# Reading a minibinder interface, one swap at a time

Let's begin with the surface our binder covers. It belongs to a DUF2267 domain-containing protein from unclassified Planctomycetota, possibly just one domain of it. The surface is mostly helical, with nonpolar side chains lying among charged ones, and an 82-residue minibinder rests against it mainly through helices 1 and 4.

Here is the target: MTTTGVRTFDQSVEITREWLQEVQEQMGLEDEQRAFRVTRAILQTLRDRLTVEEAAEFAAQLPMLLQGVFYHGWSPTGKPVKIRNRQEFLDRVAENLMREQDPEEACRVVFSVLKQKMTGGEIEDVKRILPEPIRNLWP

And here is the starting binder: SDDDEEEEEQLLAYALALAAYAHDEGDDDEAVSFIRKAVRVYNKLNPGNTVDADEVIDVLFSVDDSSFLSPLFALRDFLRSQ

Modelled complex:
């Protein structure tokens, strides 16, 4: 049998698709590409607001392919980016969304999908990591 | 060993994903580099049924660029068909 080596990749792609489909459904998005862009915007805005240590701890909670999205283009230099409050965070998210997309809804949906995939211990770790101004976006 | 094989399967999955991400960003040199790494790992895992890196590169670059998941599916489908 020649399936050795691709099972992990196949499973990772399927897990990522299921995540993106859930985001797509909850936000009523036209396709998975839009769900991906929303997910990327949330993950990378959060990534940049976290310290290097916090980013590593948060990424450890993500499935393999979304860890790649989280880290893509990331530099530890100048982190955390200065985002002082919830509205500044949402404004930064909105820069990477389509004009009609609500950044608060996007954030709440992505965090909800994340939480659905976590155990109780993992959920507590995320709550500790999230910056105080945005913690109430976590369900 | 089973531990080494599992680690190599994870490395293969990361290399394929990074190739697809690089392709989506338009970084062709990086995409090719990750495909060559992925093929080396795949051939180590499948020494009796190896693949040609140039063929896998052609699969990736033949993908319609309309979706994030399309390159990932194309790479998966090609390797599963071997």
């Amino acid at each position: 049998m020649t399936t050795t080596g691709v099972r992990t990749f196949d499973q990772s792609v399927e897990i990522t698709r299921e995540w993106l489909q859930e985001v797509q459904e909850q936000m009523g998005l036209e396709d998975e590409q839009r769900a991906f862009r929303v997910t990327r915007a949330i993950l990378q805005t959060l990534r940049d607001r976290l310290t290097v240590e916090e980013a590593a701890e948060f990424a450890a909670q993500l499935p393999m392919l979304l860890q790649g999205v989280f880290y893509h283009g990331w530099s530890p230099t100048g982190k955390p980016v200065k985002i002082r409050n919830r509205q500044e965070f949402l404004d930064r998210v909105a820069e990477n969304l389509m004009r009609e997309q609500d950044p608060e809804e996007a954030c709440r949906v992505v965090f909800s999908v994340l939480k659905q995939k976590m155990t109780g211990g993992e959920i507590e770790d995320v709550k500790r990591i999230l910056p105080e101004p945005i913690r109430n976006l976590w369900p | 060993s089973d531990d080494d094989e599992e680690e190599e399967e994870q490395l293969l999955a990361y290399a394929l994903a990074l190739a697809a991400y690089a392709h989506d960003e338009g970084d062709d040199d990086e995409a090719v580099s990750f495909i060559r790494k992925a093929v080396r790992v795949y051939n180590k895992l499948n020494p009796g049924n190896t693949v040609d890196a140039d063929e896998v590169i052609d699969v990736l670059f033949s993908v319609d660029d309309s979706s994030f998941l399309s390159p990932l599916f194309a790479l998966r489908d090609f390797l599963r068909s071997q």

Every structure and effect we discuss is computed, not measured. Each step makes one swap in the running best and is compared with it.

## The end of helix 1 and the middle of helix 4

We start with D24S. The binder's Asp24, on helix 1, has no lasting contact with the target. The predicted effect on binding is essentially null. Serine finds no partner either, and although the binder's Tyr21 trades contacts, we keep aspartate.

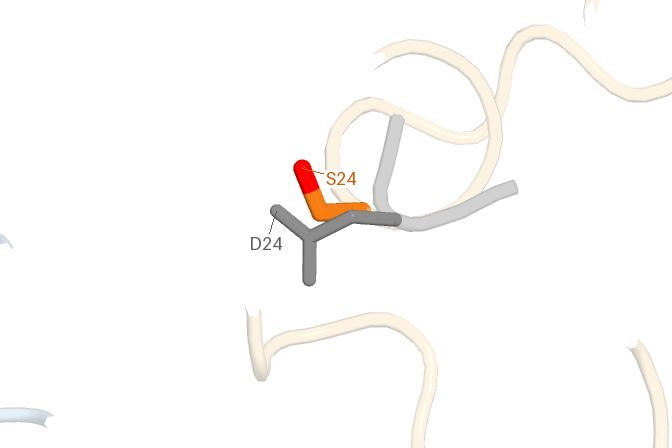
D24S, with the old side chain gray and the new one orange; target residues, blue in these close-ups, are too distant to appear. These views use one predicted model apiece and draw its polar contacts as dashes; the description keeps to bonds found in a majority of the models.

Next is F73Q, on helix 4, where phenylalanine lies against the target's Val13. Following this swap, the modelled complex is less stable. The variant cannot be placed with confidence, so we can only suspect that a polar amide suits this neighbor poorly.

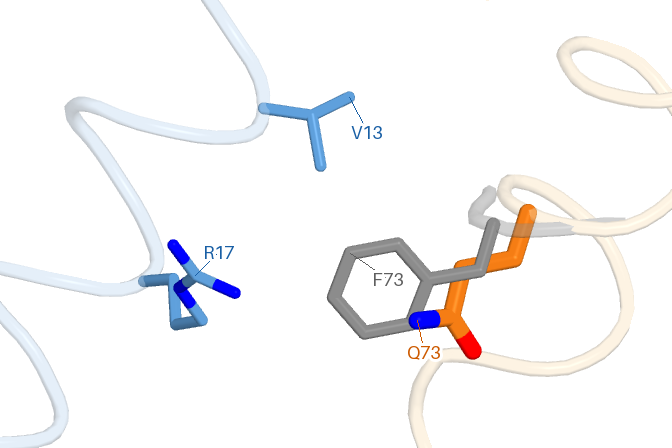
F73Q, laid onto the earlier pose, with the target's Val13 and Arg17.

## Helix 1 at Met64 and Phe9

Q10R changes a glutamine that rests on the target's Met64. In silico, affinity improves over the running best, and we carry Arg10 forward. Arginine keeps that contact, while the binder's Tyr21 picks up the target's Val69. Arginine's long carbon stem may cover methionine well, though the contacts don't settle the reason.

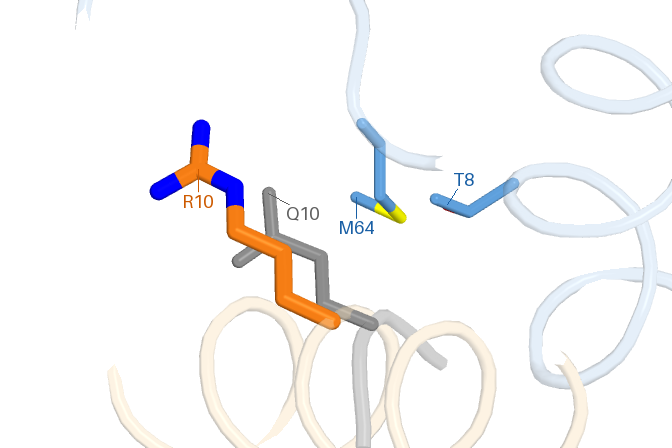
Q10R with the target's Thr8 and Met64.

Now take L16V, where leucine meets the ring of the target's Phe9. Predicted binding goes down. Valine still reaches the ring, but the binder's Leu75 loses it, and Leu12 and Leu79 also lose contacts. A shorter side chain, branched next to the backbone, may disturb the surrounding fit.

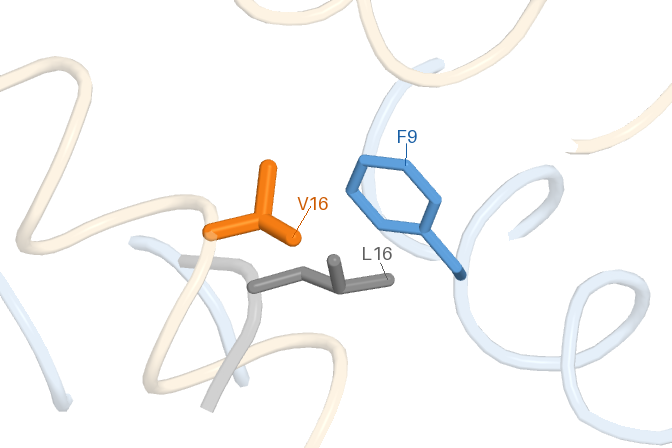
L16V with the target's Phe9.

## Helix 4 and the loop before it

F68Q replaces a helix 4 ring nestled against the target's Leu20 and Phe36. The computed effect on binding is strongly unfavorable. No reliable pose emerges, but putting a polar group between two hydrophobic neighbors is a plausible cause.

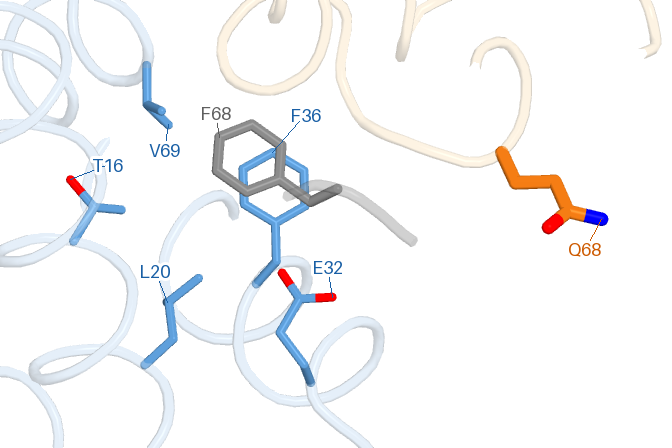
F68Q, laid onto the earlier pose, with target residues including Leu20, Phe36 and Val69.

In the adjoining loop, S66D changes a serine that only grazes the target's Gln33. The modelled complex is about equally stable. Aspartate forms a salt bridge with the target's Arg37, but some packing is lost elsewhere, and water may offset the value of the charge pair. Serine stays.

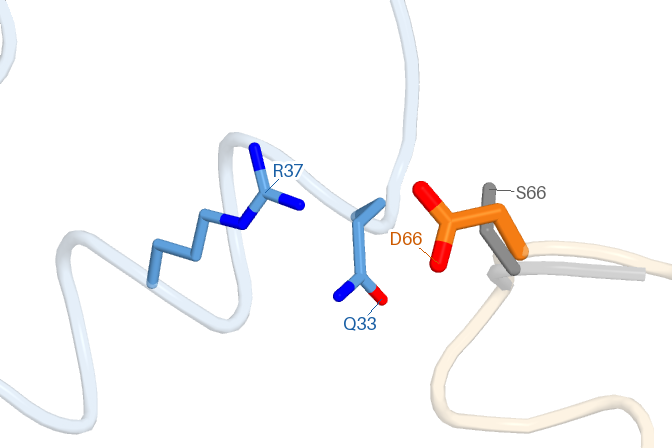
S66D with the target's Gln33 and Arg37.

## The target's N-terminal end and first helix

E9A trims a helix 1 glutamate that lies over the target's Gly5 and, in the starting design, hydrogen-bonds to Thr8. Predicted affinity falls far below the running best. The pose is uncertain, but alanine has neither glutamate's reach nor its hydrogen-bonding group, which may explain the drop.

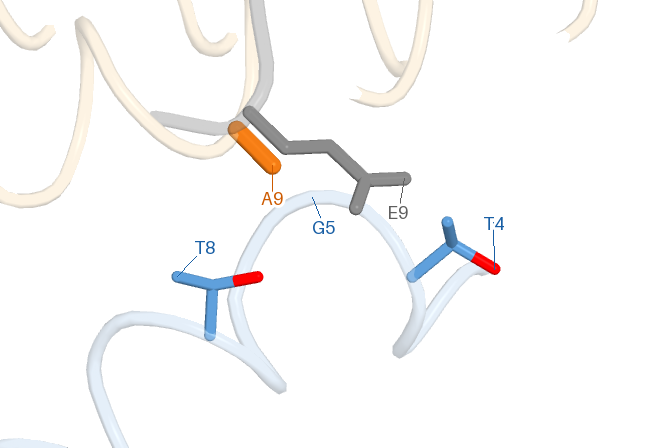
E9A, laid onto the earlier pose, with the target's Thr4, Gly5 and Thr8.

With F73V we return to the phenylalanine that now touches the target's Val13 and Arg17. Computed binding goes up, and Val73 joins the running best. Valine only brushes those residues, while the binder's Ser67 gains contact with the target's Gln33. Considering glutamine too, this site seems to prefer something compact and nonpolar, perhaps letting helix 4 settle differently.

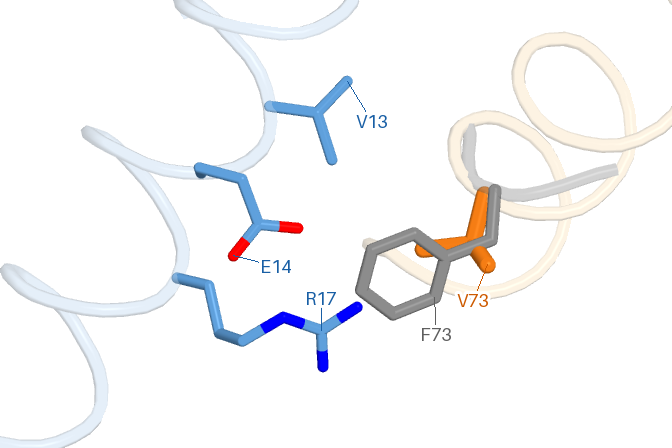
F73V with the target's Val13, Glu14 and Arg17.

## Around the target's His72, Phe36 and Leu20

E25Q removes the charge from a helix 1 residue leaning on the target's His72. Its predicted effect on binding is about nil. Glutamine makes the same contact, suggesting that charge matters little in this pose. We keep glutamate.

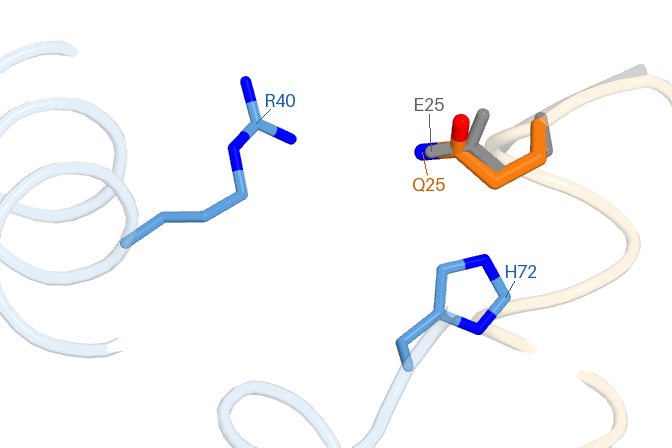
E25Q with the target's Arg40 and His72.

Consider F68V. The binder's Phe68 now sits against the target's Phe36 and Val69, with a backbone hydrogen bond to Gln33. After the swap, the modelled complex is less stable. Valine retains the hydrogen bond and Phe36 but loses Val69, so it is probably too small to fill the space.

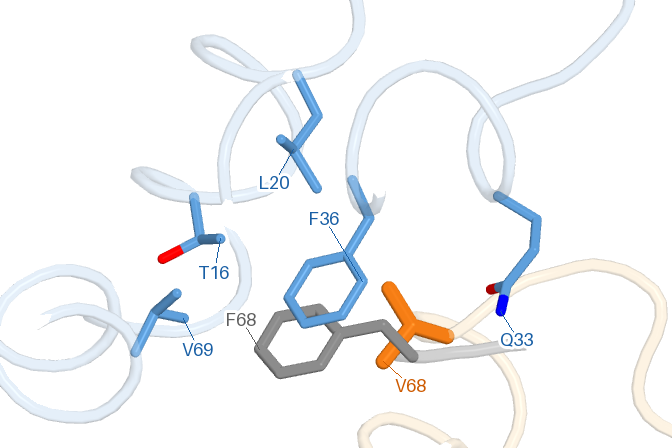
F68V with target residues including Gln33, Phe36 and Val69.

Next door, L69F enlarges a leucine lying among the target's Arg17, Leu20 and Glu32. In silico, affinity declines relative to the running best. The ring keeps these neighbors and adds Thr16, but the binder's Ser67 loses the target's Gln33. The extra bulk may nudge the adjoining loop away.

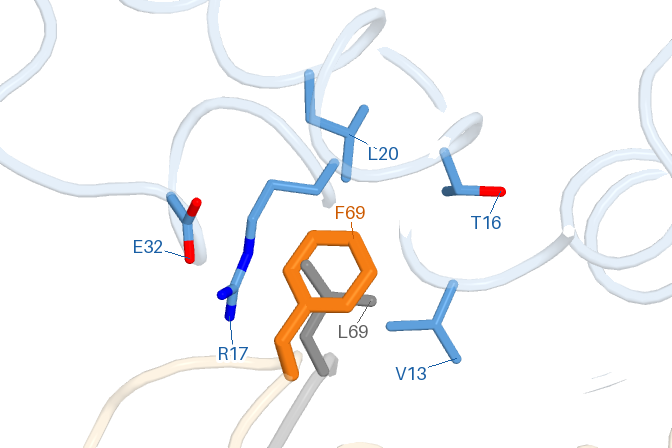
L69F with target residues including Thr16, Arg17, Leu20 and Glu32.

F68Y adds a hydroxyl to the ring that meets the target's Phe36 and Val69. Predicted binding goes down sharply. Tyrosine keeps Phe36 but loses Val69 and the backbone bond to Gln33. With glutamine and valine in mind, we can infer a pocket that wants phenylalanine's size and no polar tip.

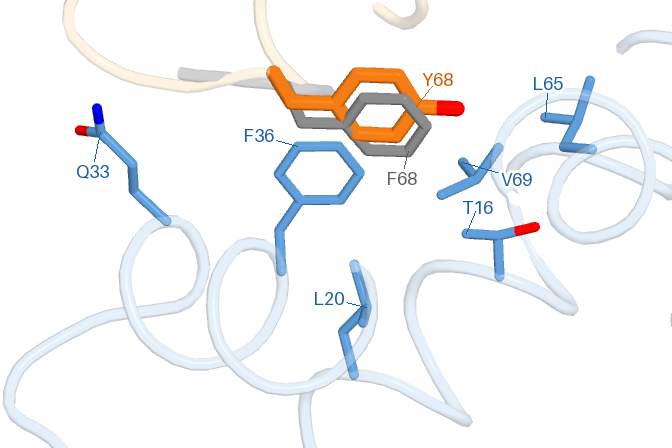
F68Y with target residues including Leu20, Gln33, Phe36 and Val69.

## The surface from Gly5 to Leu65

L16I rearranges the branching of the leucine on the target's Phe9. The computed effect on binding is heavily unfavorable. Isoleucine still touches Phe9, but the binder's Ala13 and Leu72 lose the target's Met64 and Leu65, respectively. Like valine, it branches beside the backbone, which may fit this helical site badly.

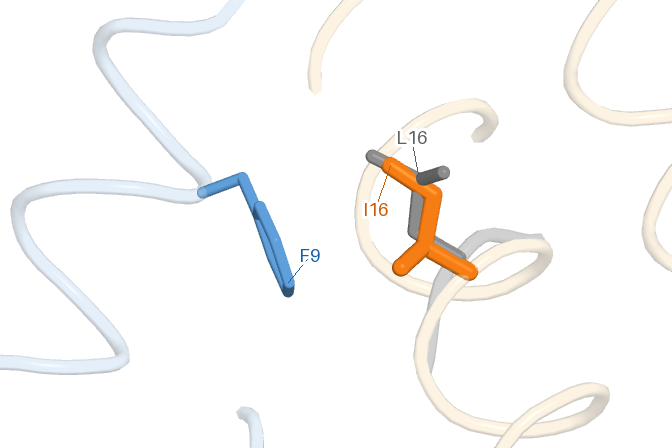
L16I with the target's Phe9.

E9L puts leucine in place of the glutamate that covers the target's Gly5 and hydrogen-bonds to Thr8. The complex is predicted to be much less stable, and its pose is unreliable. Leucine offers more bulk than alanine, yet neither can make that bond, so the polar end probably matters.

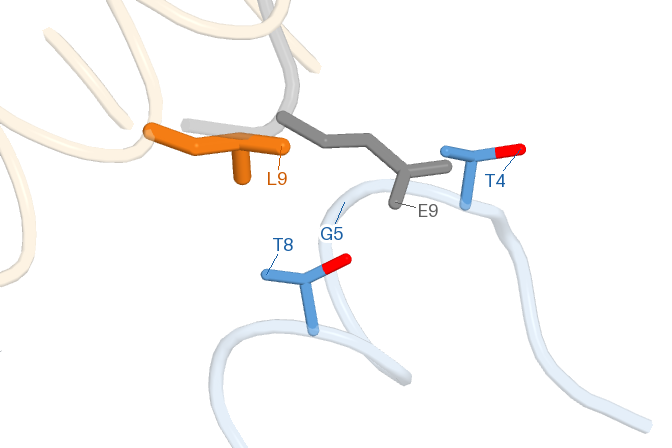
E9L, laid onto the earlier pose, with the target's Thr4, Gly5 and Thr8.

On helix 4, L72I alters a leucine spanning the target's Phe9 and Leu65. Modelled affinity drops far below the running best. We have no trustworthy pose to inspect, but since the two side chains are isomers, shape is the likely issue.

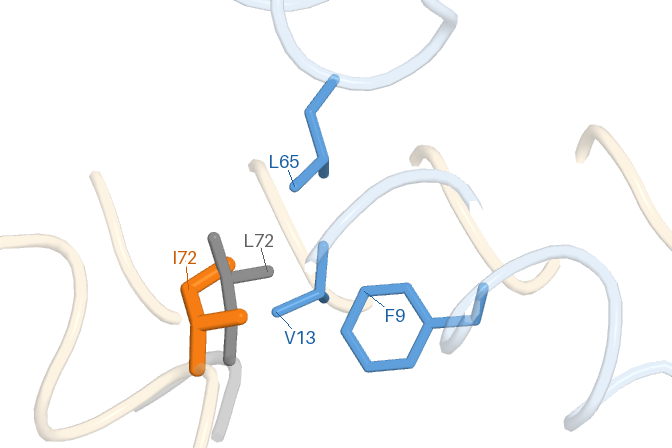
L72I, laid onto the earlier pose, with the target's Phe9, Val13 and Leu65.

A17G removes a helix 1 methyl group that lightly touches the target's Phe9 and Leu65. Predicted binding goes up substantially, and we keep Gly17. Glycine just skims Leu65, while the binder's Arg10 regains the target's Met64, Leu18 gains Gly68, and Tyr21 shifts onto Phe36. Glycine usually destabilizes a helix, but here the freed space may let the helix seat better.

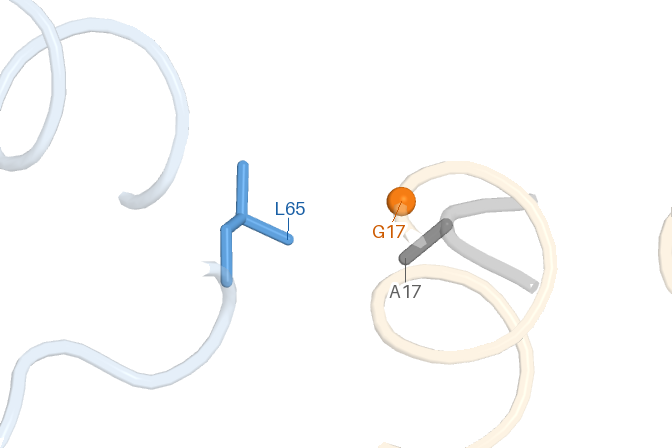
A17G with the target's Leu65.

A turn earlier, A13F enlarges an alanine resting on the target's Phe9. The computed effect on binding is strongly unfavorable. The new ring also reaches the target's Gly5, Thr8 and Met64, but the binder's Glu9 loses its hydrogen bond to Thr8. Crowding probably outweighs the added contact.

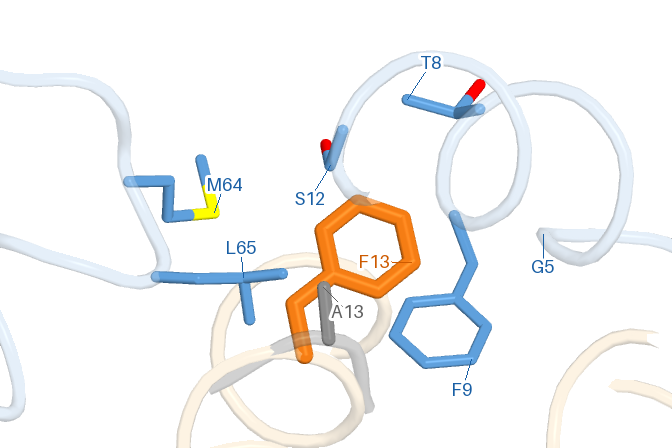
A13F with target residues including Gly5, Thr8, Phe9 and Met64.

## What this target wants

The best design combines Q10R, F73V and A17G. It has a confidently modelled interface and is predicted to bind far better than the start.

Here is its sequence: SDDDEEEEERLLAYALGLAAYAHDEGDDDEAVSFIRKAVRVYNKLNPGNTVDADEVIDVLFSVDDSSFLSPLVALRDFLRSQ

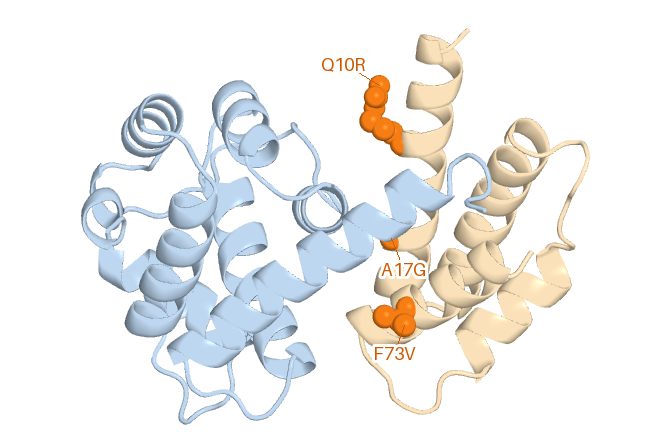
The final complex, with the target pale blue, the binder pale orange and the side chains changed from the start as orange spheres.

The predictions favor a closely fitted hydrophobic center. On the binder, that means leucines at 16 and 72 against the target's Phe9, Phe68 against the target's Phe36 and Val69, and Leu69 beside the target's Leu20. They favor small residues around it, namely Ala13, Gly17 and Val73. They also favor the binder's Glu9 for its hydrogen bond to the target's Thr8, and Arg10 over the target's Met64.

The binder's Tyr21 packs broadly, and its Arg76 and Arg80 pair with the target's Asp10, though no swap tests these positions. The swaps tried at binder positions 24, 25 and 66 make little predicted difference.

Finally, the predictions argue against branching beside the backbone at binder positions 16 and 72, polar side chains at 68 and 73, a smaller residue at 68, nonpolar replacements at 9, and aromatic bulk at 13 and 69. On this surface, they favor a side chain that fits over one that merely touches more.